User: What surface of the target, an ESAT-6-like protein from Mycobacteriales, does this nanobody cover?

Target sequence: MAKFSVSPDDLAGASRDVRESADRLDDHVRALSARVEALLSGGWRGQAADAFRKDWQEWLDGAHNVIGGLDTTSTLLAHNGRSYAERESANAQELGRAGGPLNI

Starting nanobody: QVKLEESGGGLVQAGRSLRLSCAASEHIIYFYNMGWFRQAPGKERESVAVINLASGSTSYADSVKGRFTISRDNAKKTLYLQMNSLKPEDTAVYYCAARRIRRRDEISWGQGTQVTVSS

Structure prediction before any mutation:
């Protein structure tokens, strides 16, 4: 029978799995976006095309929000895993140095 | 791999304005961090302005804050840099760059466009 407790390694693993799921979803959304943009650029015009473009944009915004939610979940899982293993250590001191000049 | 092509560079008098454009080969909103970088003769390439196209968040080098504005036109798959109040020290080759927000791959670079600011 599995133990009731959750280890820091289990949380780190779940964090990576969630991030990988977000990455796969993003790949699929990007591929779909390329297909939709090809359709829209292929001469389809009129009120139906305009309505579809609006609906497509709304859908794309929603997909992005889902991906963002997965990122938040992944970050929270990683943070909670570190908190169990690294209670005495603050990790905030690396935040201000990571950027330096602007990063892309 | 996204392909990037800059345009809009040239020779301009100090105090004047110039707008750079960067055309992308694919739809960019939600998928890329993008930015403008510049390299003056004998200097290292430095970041000028960056935008996260998913969040819309922007950041600027201190030397250009208040003078330069990064923006985009999603329908045209184009990134812009509006450069106002140009100074001779802004003289450089300007590069457009993109990196996937996810799958932190290698940075894709354009070929560059020369901006020369005369005093």
């Amino acid at each position: 029978m599995a133990k009731f407790s959750v280890s820091p390694d289990d949380l780190a693993g779940a964090s990576r799995d969630v991030r990988e799921s977000a990455d796969r979803l993003d790949d699929h959304v990007r591929a779909l976006s390329a297909r939709v943009e090809a359709l829209l650029s292929g001469g389809w015009r009129g009120q139906a095309a305009d309505a579809f473009r609006k609906d497509w944009q709304e859908w794309l915004d929603g997909a992005h929000n889902v991906i963002g939610g997965l990122d938040t979940t992944s970050t929270l899982l990683a943070h909670n895993g570190r908190s169990y293993a690294e209670r005495e250590s603050a990790n905030a001191q690396e935040l201000g140095r990571a950027g330096g000049p602007l990063n892309i | 791999q996204v392909k990037l092509e800059e345009s809009g560079g040239g020779l301009v008098q100090a105090g004047r304005s110039l707008r750079l454009s960067c055309a992308a080969s694919e739809h960019i909103i939600y998928f890329y961090n993008m930015g403008w970088f510049r390299q003056a003769p004998g200097k290292e390439r430095e970041s000028v302005a960056v935008i996260n196209l998913a969040s819309g968040s922007t950041s600027y080098a201190d030397s250009v804050k208040g003078r330069f504005t990064i923006s985009r036109d999603n329908a045209k798959k184009t990134l812009y840099l509006q450069m106002n109040s140009l100074k001779p020290e802004d003289t450089a080759v300007y590069y457009c760059a993109a990196r996937r927000i996810r799958r932190r791959d290698e940075i894709s670079w354009g070929q560059g466009t020369q901006v020369t600011v005369s005093s």

Expert: It starts on a helical face bearing the target's Asp23, Asp26, Asp27, Arg30, Asp61, His64 and Asp71, and also touches Leu102 and Ile104 in the target's tail. All structures and binding effects here come from prediction, not laboratory measurement. Nanobody numbering is sequential, and each candidate mutates the parent sequence, the best nanobody so far.

User: True or false: Glu26Phe/Arg100Glu/Arg104Leu and the parent sequence bind about equally.

Expert: False; predicted binding is far worse, with no reliable pose. Glu26 loses its salt bridge to the target's Arg30. Arg100 pairs with the target's Asp26 and Asp27, which would probably repel a glutamate.

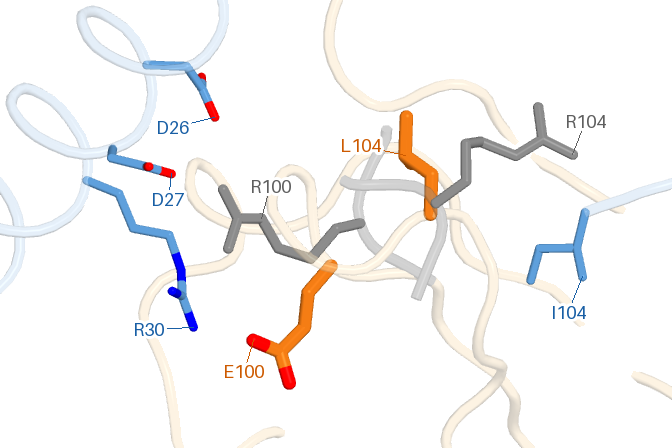
Arg100Glu/Arg104Leu overlaid near target Asp26, Asp27 and Ile104, with old side chains gray, new ones orange and target residues blue. Throughout, dashed lines are the polar contacts of just the one model drawn; the text goes by what most predictions agree on, which may be fewer bonds.

User: Is Glu26Trp/Phe31Glu/Arg100Asp better, worse or the same?

Expert: Far worse, with no dependable placement predicted. The same salt bridges go, and a charge replaces the ring lying against the target's Val29, Arg30 and Ser33. Acid facing acid at position 100 is again a suspect.

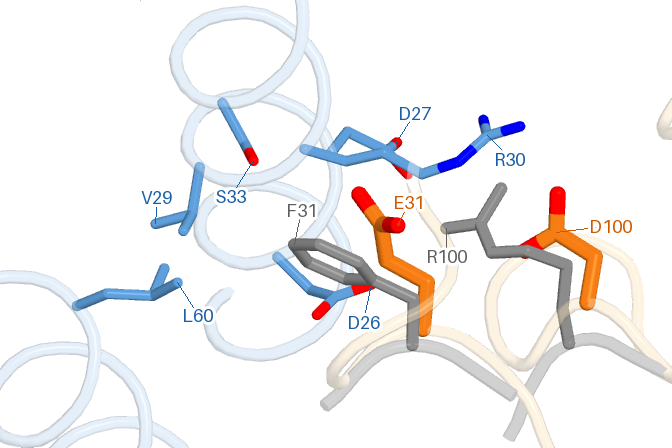
Phe31Glu/Arg100Asp overlaid near target Asp26, Asp27, Val29 and Arg30.

User: With Phe31Val/Ser59Arg, is binding tightened or loosened?

Expert: Tightened, the prediction suggests, so this becomes the parent sequence. Val31 makes no lasting contact and Arg59 only grazes the target's Leu102, but the pose shifts. Tyr30 leaves the target's Leu60 and Asp61 for Arg30, Tyr32 reaches its Asp61 and His64, and His27 releases its Glu37. The gain may come from this reseating.

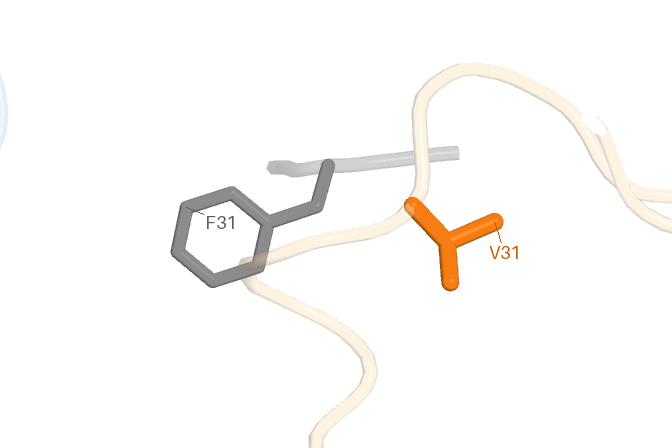
Phe31Val, with the old binder laid onto the new pose.

User: Does Ile29Ser/Arg102Thr bind about as well as the parent sequence?

Expert: No, it is predicted to bind far worse and finds no clear pose. Ile29 only brushes the target, but Arg102 forms salt bridges with the target's Asp23, Asp26 and Asp71 and rests against its Ala22 and Ile67. Short, neutral threonine cannot supply those bridges.

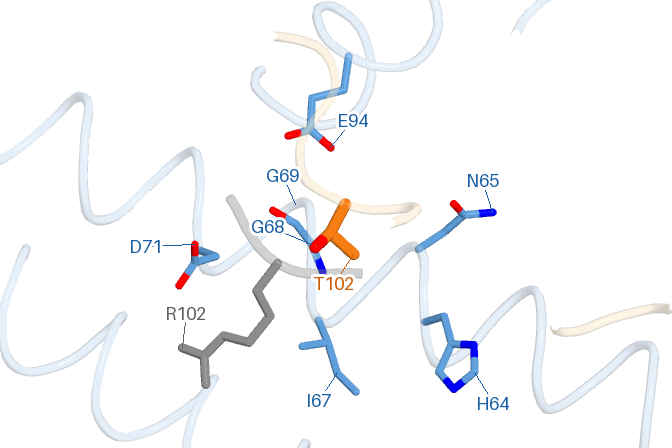
Arg102Thr overlaid near target Ile67, Gly68 and Asp71.

User: Is Tyr30Lys/Ala98Val/Arg102Lys better, worse or unchanged?

Expert: Far worse in the model, with no trustworthy pose. Lysine keeps the charge at 102 but lacks arginine's broad tip, which can engage several carboxylates. Lys30 also puts a positive charge where tyrosine lies against the target's Arg30, so the cause is unresolved.

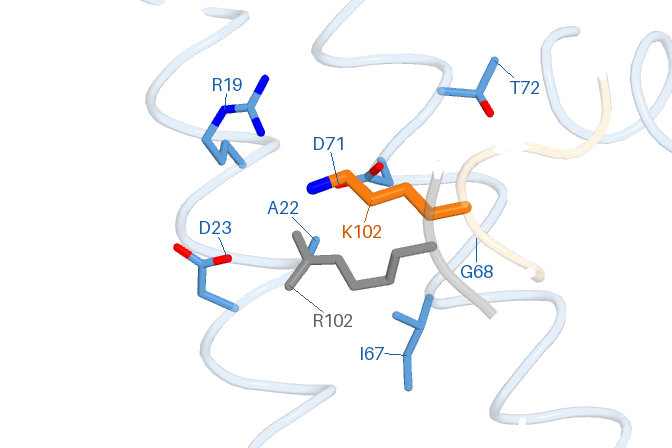
Arg102Lys overlaid near target Ala22, Asp23 and Asp71.

User: Does Ala54Leu/Arg102Gln tighten or loosen binding?

Expert: It is predicted to loosen it greatly, leaving no settled pose. Glutamine offers the target's aspartates hydrogen bonds but no charge, and leucine may be too large where Ala54 meets the target's Leu60 and Asp61.

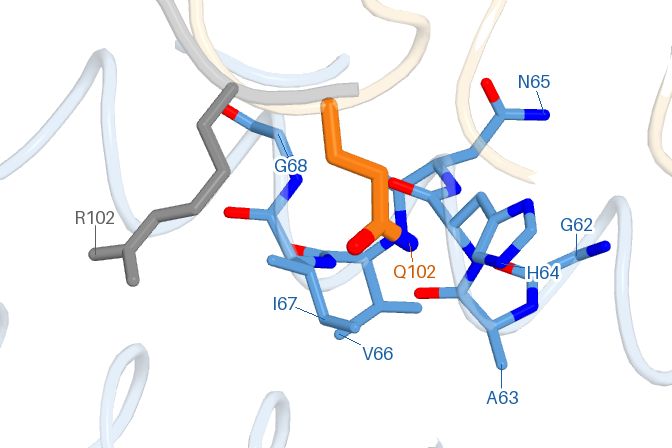
Arg102Gln overlaid near target His64, Ile67 and Gly68.

User: True or false: Arg104His/Asp105Gly leaves binding about the same.

Expert: False; computed binding is far worse, and the placement is uncertain. Arg104 hydrogen-bonds to the target's Asn65 and His64 backbone and lies over its Gly68. Histidine probably falls short of those partners, while glycine may make CDR3 floppier.

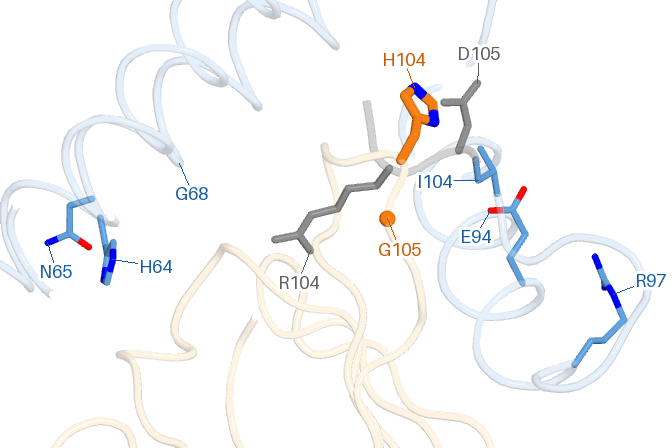
Arg104His/Asp105Gly near target His64, Asn65 and Gly68.

User: Is Asn33Ala/Asn52Arg better, worse or the same?

Expert: Better, by prediction, and it becomes the parent sequence. Ala33 keeps the contact with the target's Ile104. At 52, a hydrogen bond to the target's Asp61 becomes a salt bridge, a plausible source of the gain. Ser55 now touches that aspartate too, while Tyr32 loses its hydrogen bond to it.

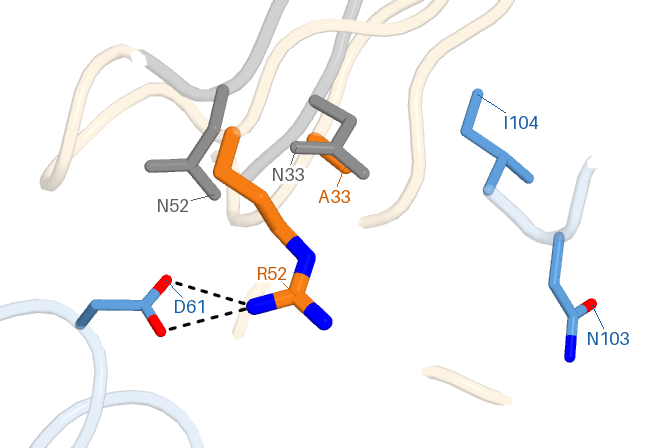
Asn33Ala/Asn52Arg near target Asp61 and Ile104.

User: With Arg52Tyr/Arg102Tyr, is binding tighter or looser?

Expert: Much looser, the model suggests, with no convincing pose. Neutral rings replace the arginines paired with the target's Asp61 and with its Asp23, Asp26 and Asp71, probably removing two anchors at once.

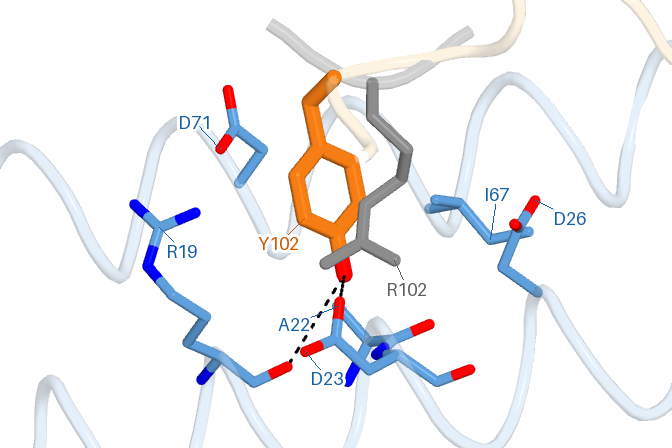
Arg102Tyr near target Asp23, Asp26 and Asp71.

User: Is Arg102Leu/Asp105Ser about equal to the parent sequence?

Expert: No, its predicted binding is far worse, without a reliable pose. Asp105 has no lasting contact to lose. Leucine might suit the target's Ala22 and Ile67 but cannot pair with the surrounding aspartates, making it the likelier problem.

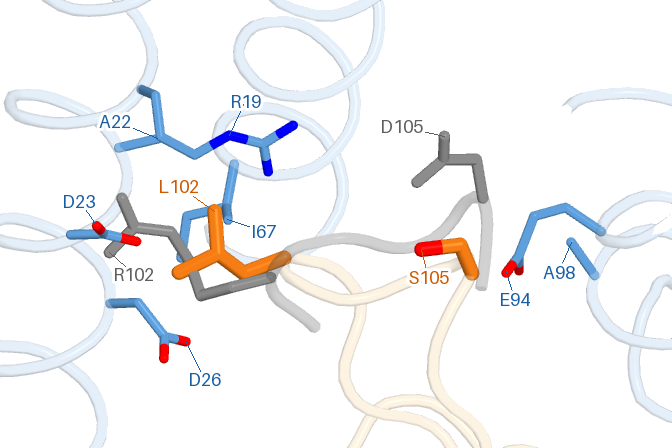
Arg102Leu/Asp105Ser near target Ala22, Asp23, Asp26 and Ile67.

User: Is Arg52Asn/Ser55Gly/Asp105Glu better, worse or no different?

Expert: Far worse in the prediction, and no clear pose emerges. Both the salt bridge and the serine contact with the target's Asp61 are removed. Earlier parent sequences dock with Asn52, so that reversal may not be the whole explanation.

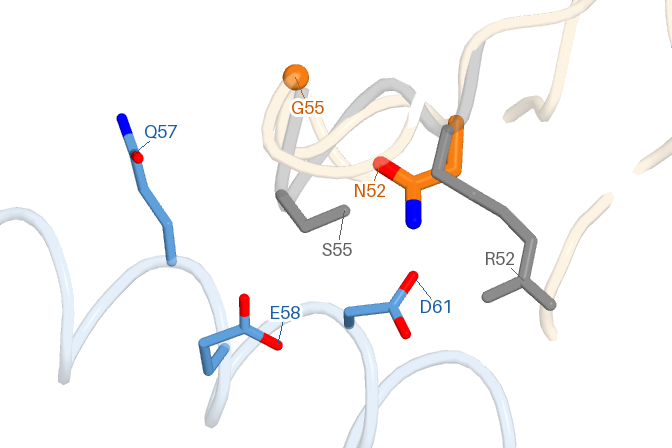
Arg52Asn/Ser55Gly overlaid near target Gln57, Glu58 and Asp61.

User: Does Val50Ile/Asp105Glu tighten or loosen binding?

Expert: Modelled binding loosens greatly, with no dependable placement. Val50 sits against the target's Leu102 and Ile104, where isoleucine could cause crowding, but the contacts do not really explain so large a loss from such mild mutations.

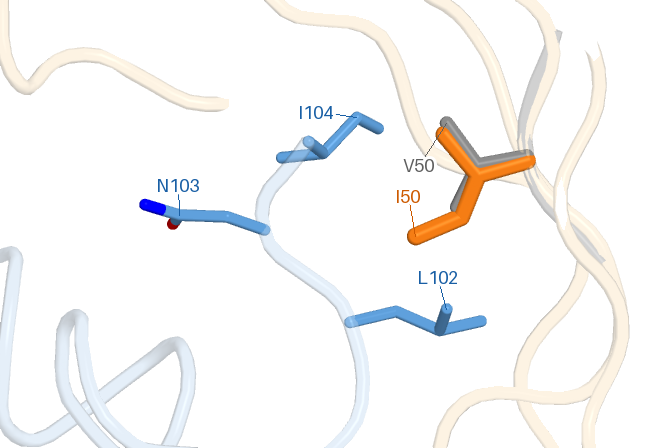
Val50Ile overlaid near target Leu102, Asn103 and Ile104.

User: True or false: Tyr30Arg/Tyr32His/Arg99Tyr binds about as well as the parent sequence.

Expert: False; it is predicted to be far worse and has no settled pose. The new arginine may repel the target's Arg30, histidine offers a smaller ring to its His64, and Arg99's hydrogen bond to its Ile104 backbone is lost. Any of these could matter.

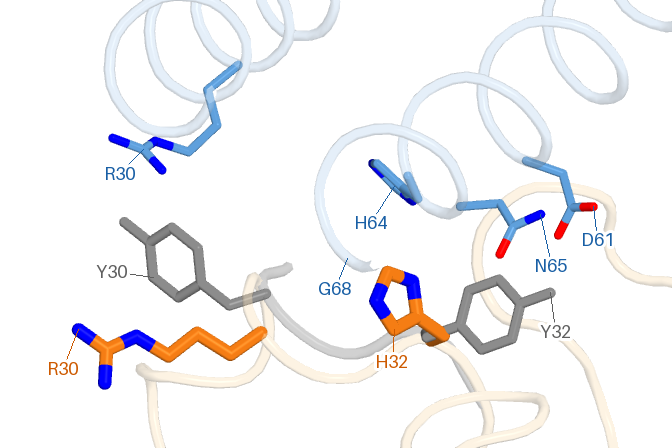
Tyr32His/Tyr30Arg overlaid near target Arg30 and His64.

User: Is Tyr32His/Ala97Arg better, worse or the same?

Expert: Far worse, with no credible pose computed. Histidine again replaces the ring against the target's His64. Ala97 hardly touches the target, but a long, charged side chain at the base of CDR3 could disturb the loop.

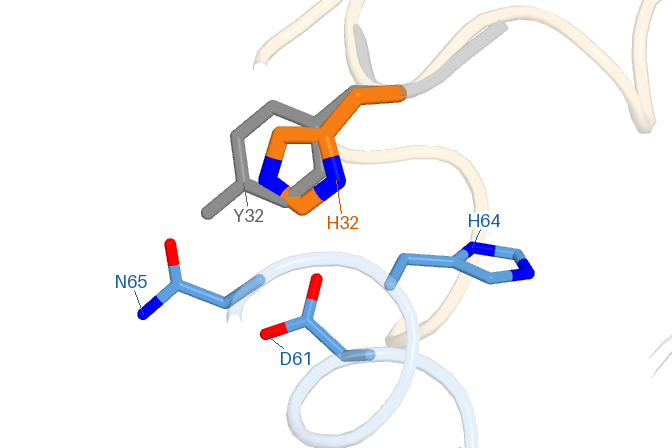
Tyr32His overlaid near target Asp61, His64 and Asn65.

User: With Ser55Gln/Ile101Arg, is binding tightened or loosened?

Expert: Loosened greatly, by the look of the prediction, with the placement uncertain. Ile101 rests on the target's His64 and Ile67, a patch that probably prefers a hydrophobic partner. Glutamine may also crowd the target's Asp61.

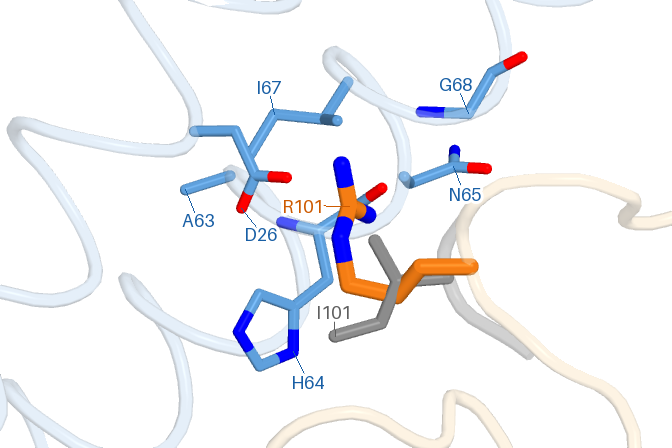
Ile101Arg overlaid near target His64 and Ile67.

User: Do Arg102Tyr/Asp105Trp and the parent sequence bind about equally?

Expert: No, the candidate is predicted to bind worse, in a different pose. Tyr102 leaves the acidic cluster for the target's Val29, Arg30 and Ser33, and the previously unengaged position 105 lays tryptophan against its Asp26. This packing apparently does not make up for the lost salt bridges.

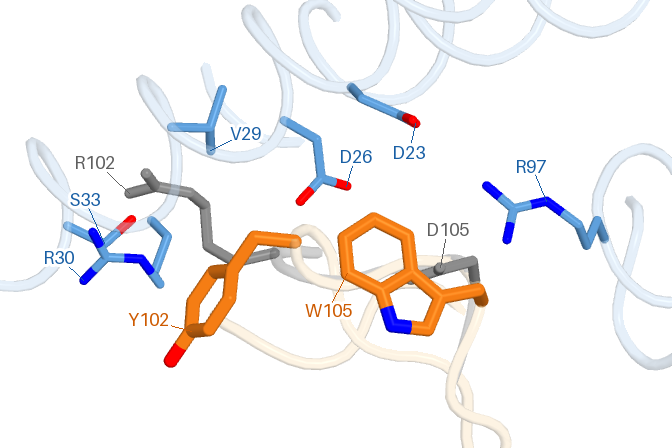
Arg102Tyr/Asp105Trp near target Asp26, Val29, Arg30 and Ser33, with the old binder laid onto the new pose.

User: Is Tyr32Phe/Arg59Ser/Asp105Glu better, worse or unchanged?

Expert: Better, according to the model, and it becomes the parent sequence. The pose shifts, and Phe32 touches the target's Asn65 as well as His64. The tyrosine hydroxyl, no longer bonded to the target's Asp61, seems dispensable. Ser59 gives up contact with the target's Leu102, and Glu105 skims its Thr72, Thr75 and Tyr84. No single mutation can take the credit, but Glu105 is evidently tolerated here, which points toward its companion mutations in the earlier losses.

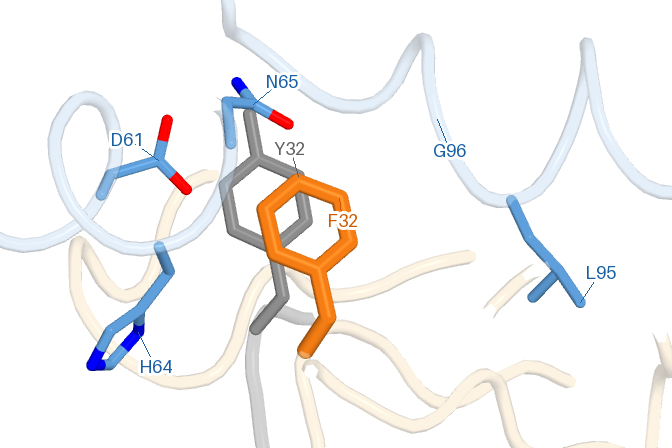
Tyr32Phe near target Asp61, His64 and Asn65.

User: Does Gly35Phe/Glu106Arg tighten or loosen binding?

Expert: Predicted binding is far looser, with no reliable pose. Neither original residue holds the target steadily, so contacts do not explain this. A bulky ring or a reversed charge might disturb the nanobody's own structure.

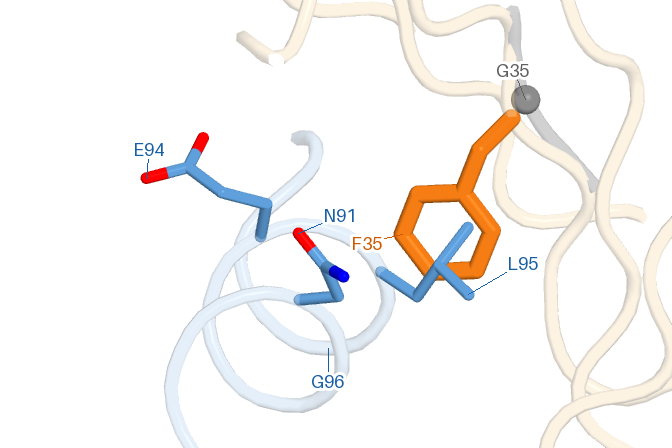
Gly35Phe overlaid near target Asn91, Glu94 and Leu95.

User: Which design comes out best overall?

Expert: The one carrying Phe31Val/Tyr32Phe/Asn33Ala/Asn52Arg/Asp105Glu, with position 59 back to serine. It is predicted to bind far better than the starting nanobody, and its modelled interface is confident.

Final nanobody: QVKLEESGGGLVQAGRSLRLSCAASEHIIYVFAMGWFRQAPGKERESVAVIRLASGSTSYADSVKGRFTISRDNAKKTLYLQMNSLKPEDTAVYYCAARRIRRREEISWGQGTQVTVSS

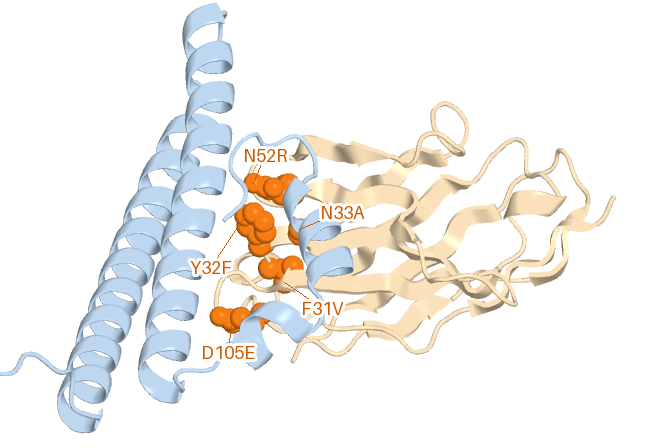
The whole final complex, with the target pale blue, the binder pale orange and side chains that differ from the start as orange spheres.

User: What does this target want from a binder?

Expert: The predictions favor arginines aimed at its acidic sites: the nanobody's Arg102 among the target's Asp23, Asp26 and Asp71, despite the nearby Arg19, and Arg52 against its Asp61. Hydrogen bonds extend the grip, from Arg103's backbone to the target's Asp71 and from Arg104 to its Thr72 and Asn65 backbone.

They also favor hydrophobic packing around the target's His64, supplied by the nanobody's Phe32 and Ile101, an aromatic Tyr30 against the target's Arg30, and small residues at nanobody positions 54 and 55 beside the target's Asp61.

Every candidate replacing Arg102 fares worse, even with lysine. The predictions also discourage histidine at nanobody position 32, positive charge at 30 or 101, bulk at 54 or 55 and, in the starting pose, acids at 100. Because the mutations come in groups, each warning is an inference, best supported for Arg102.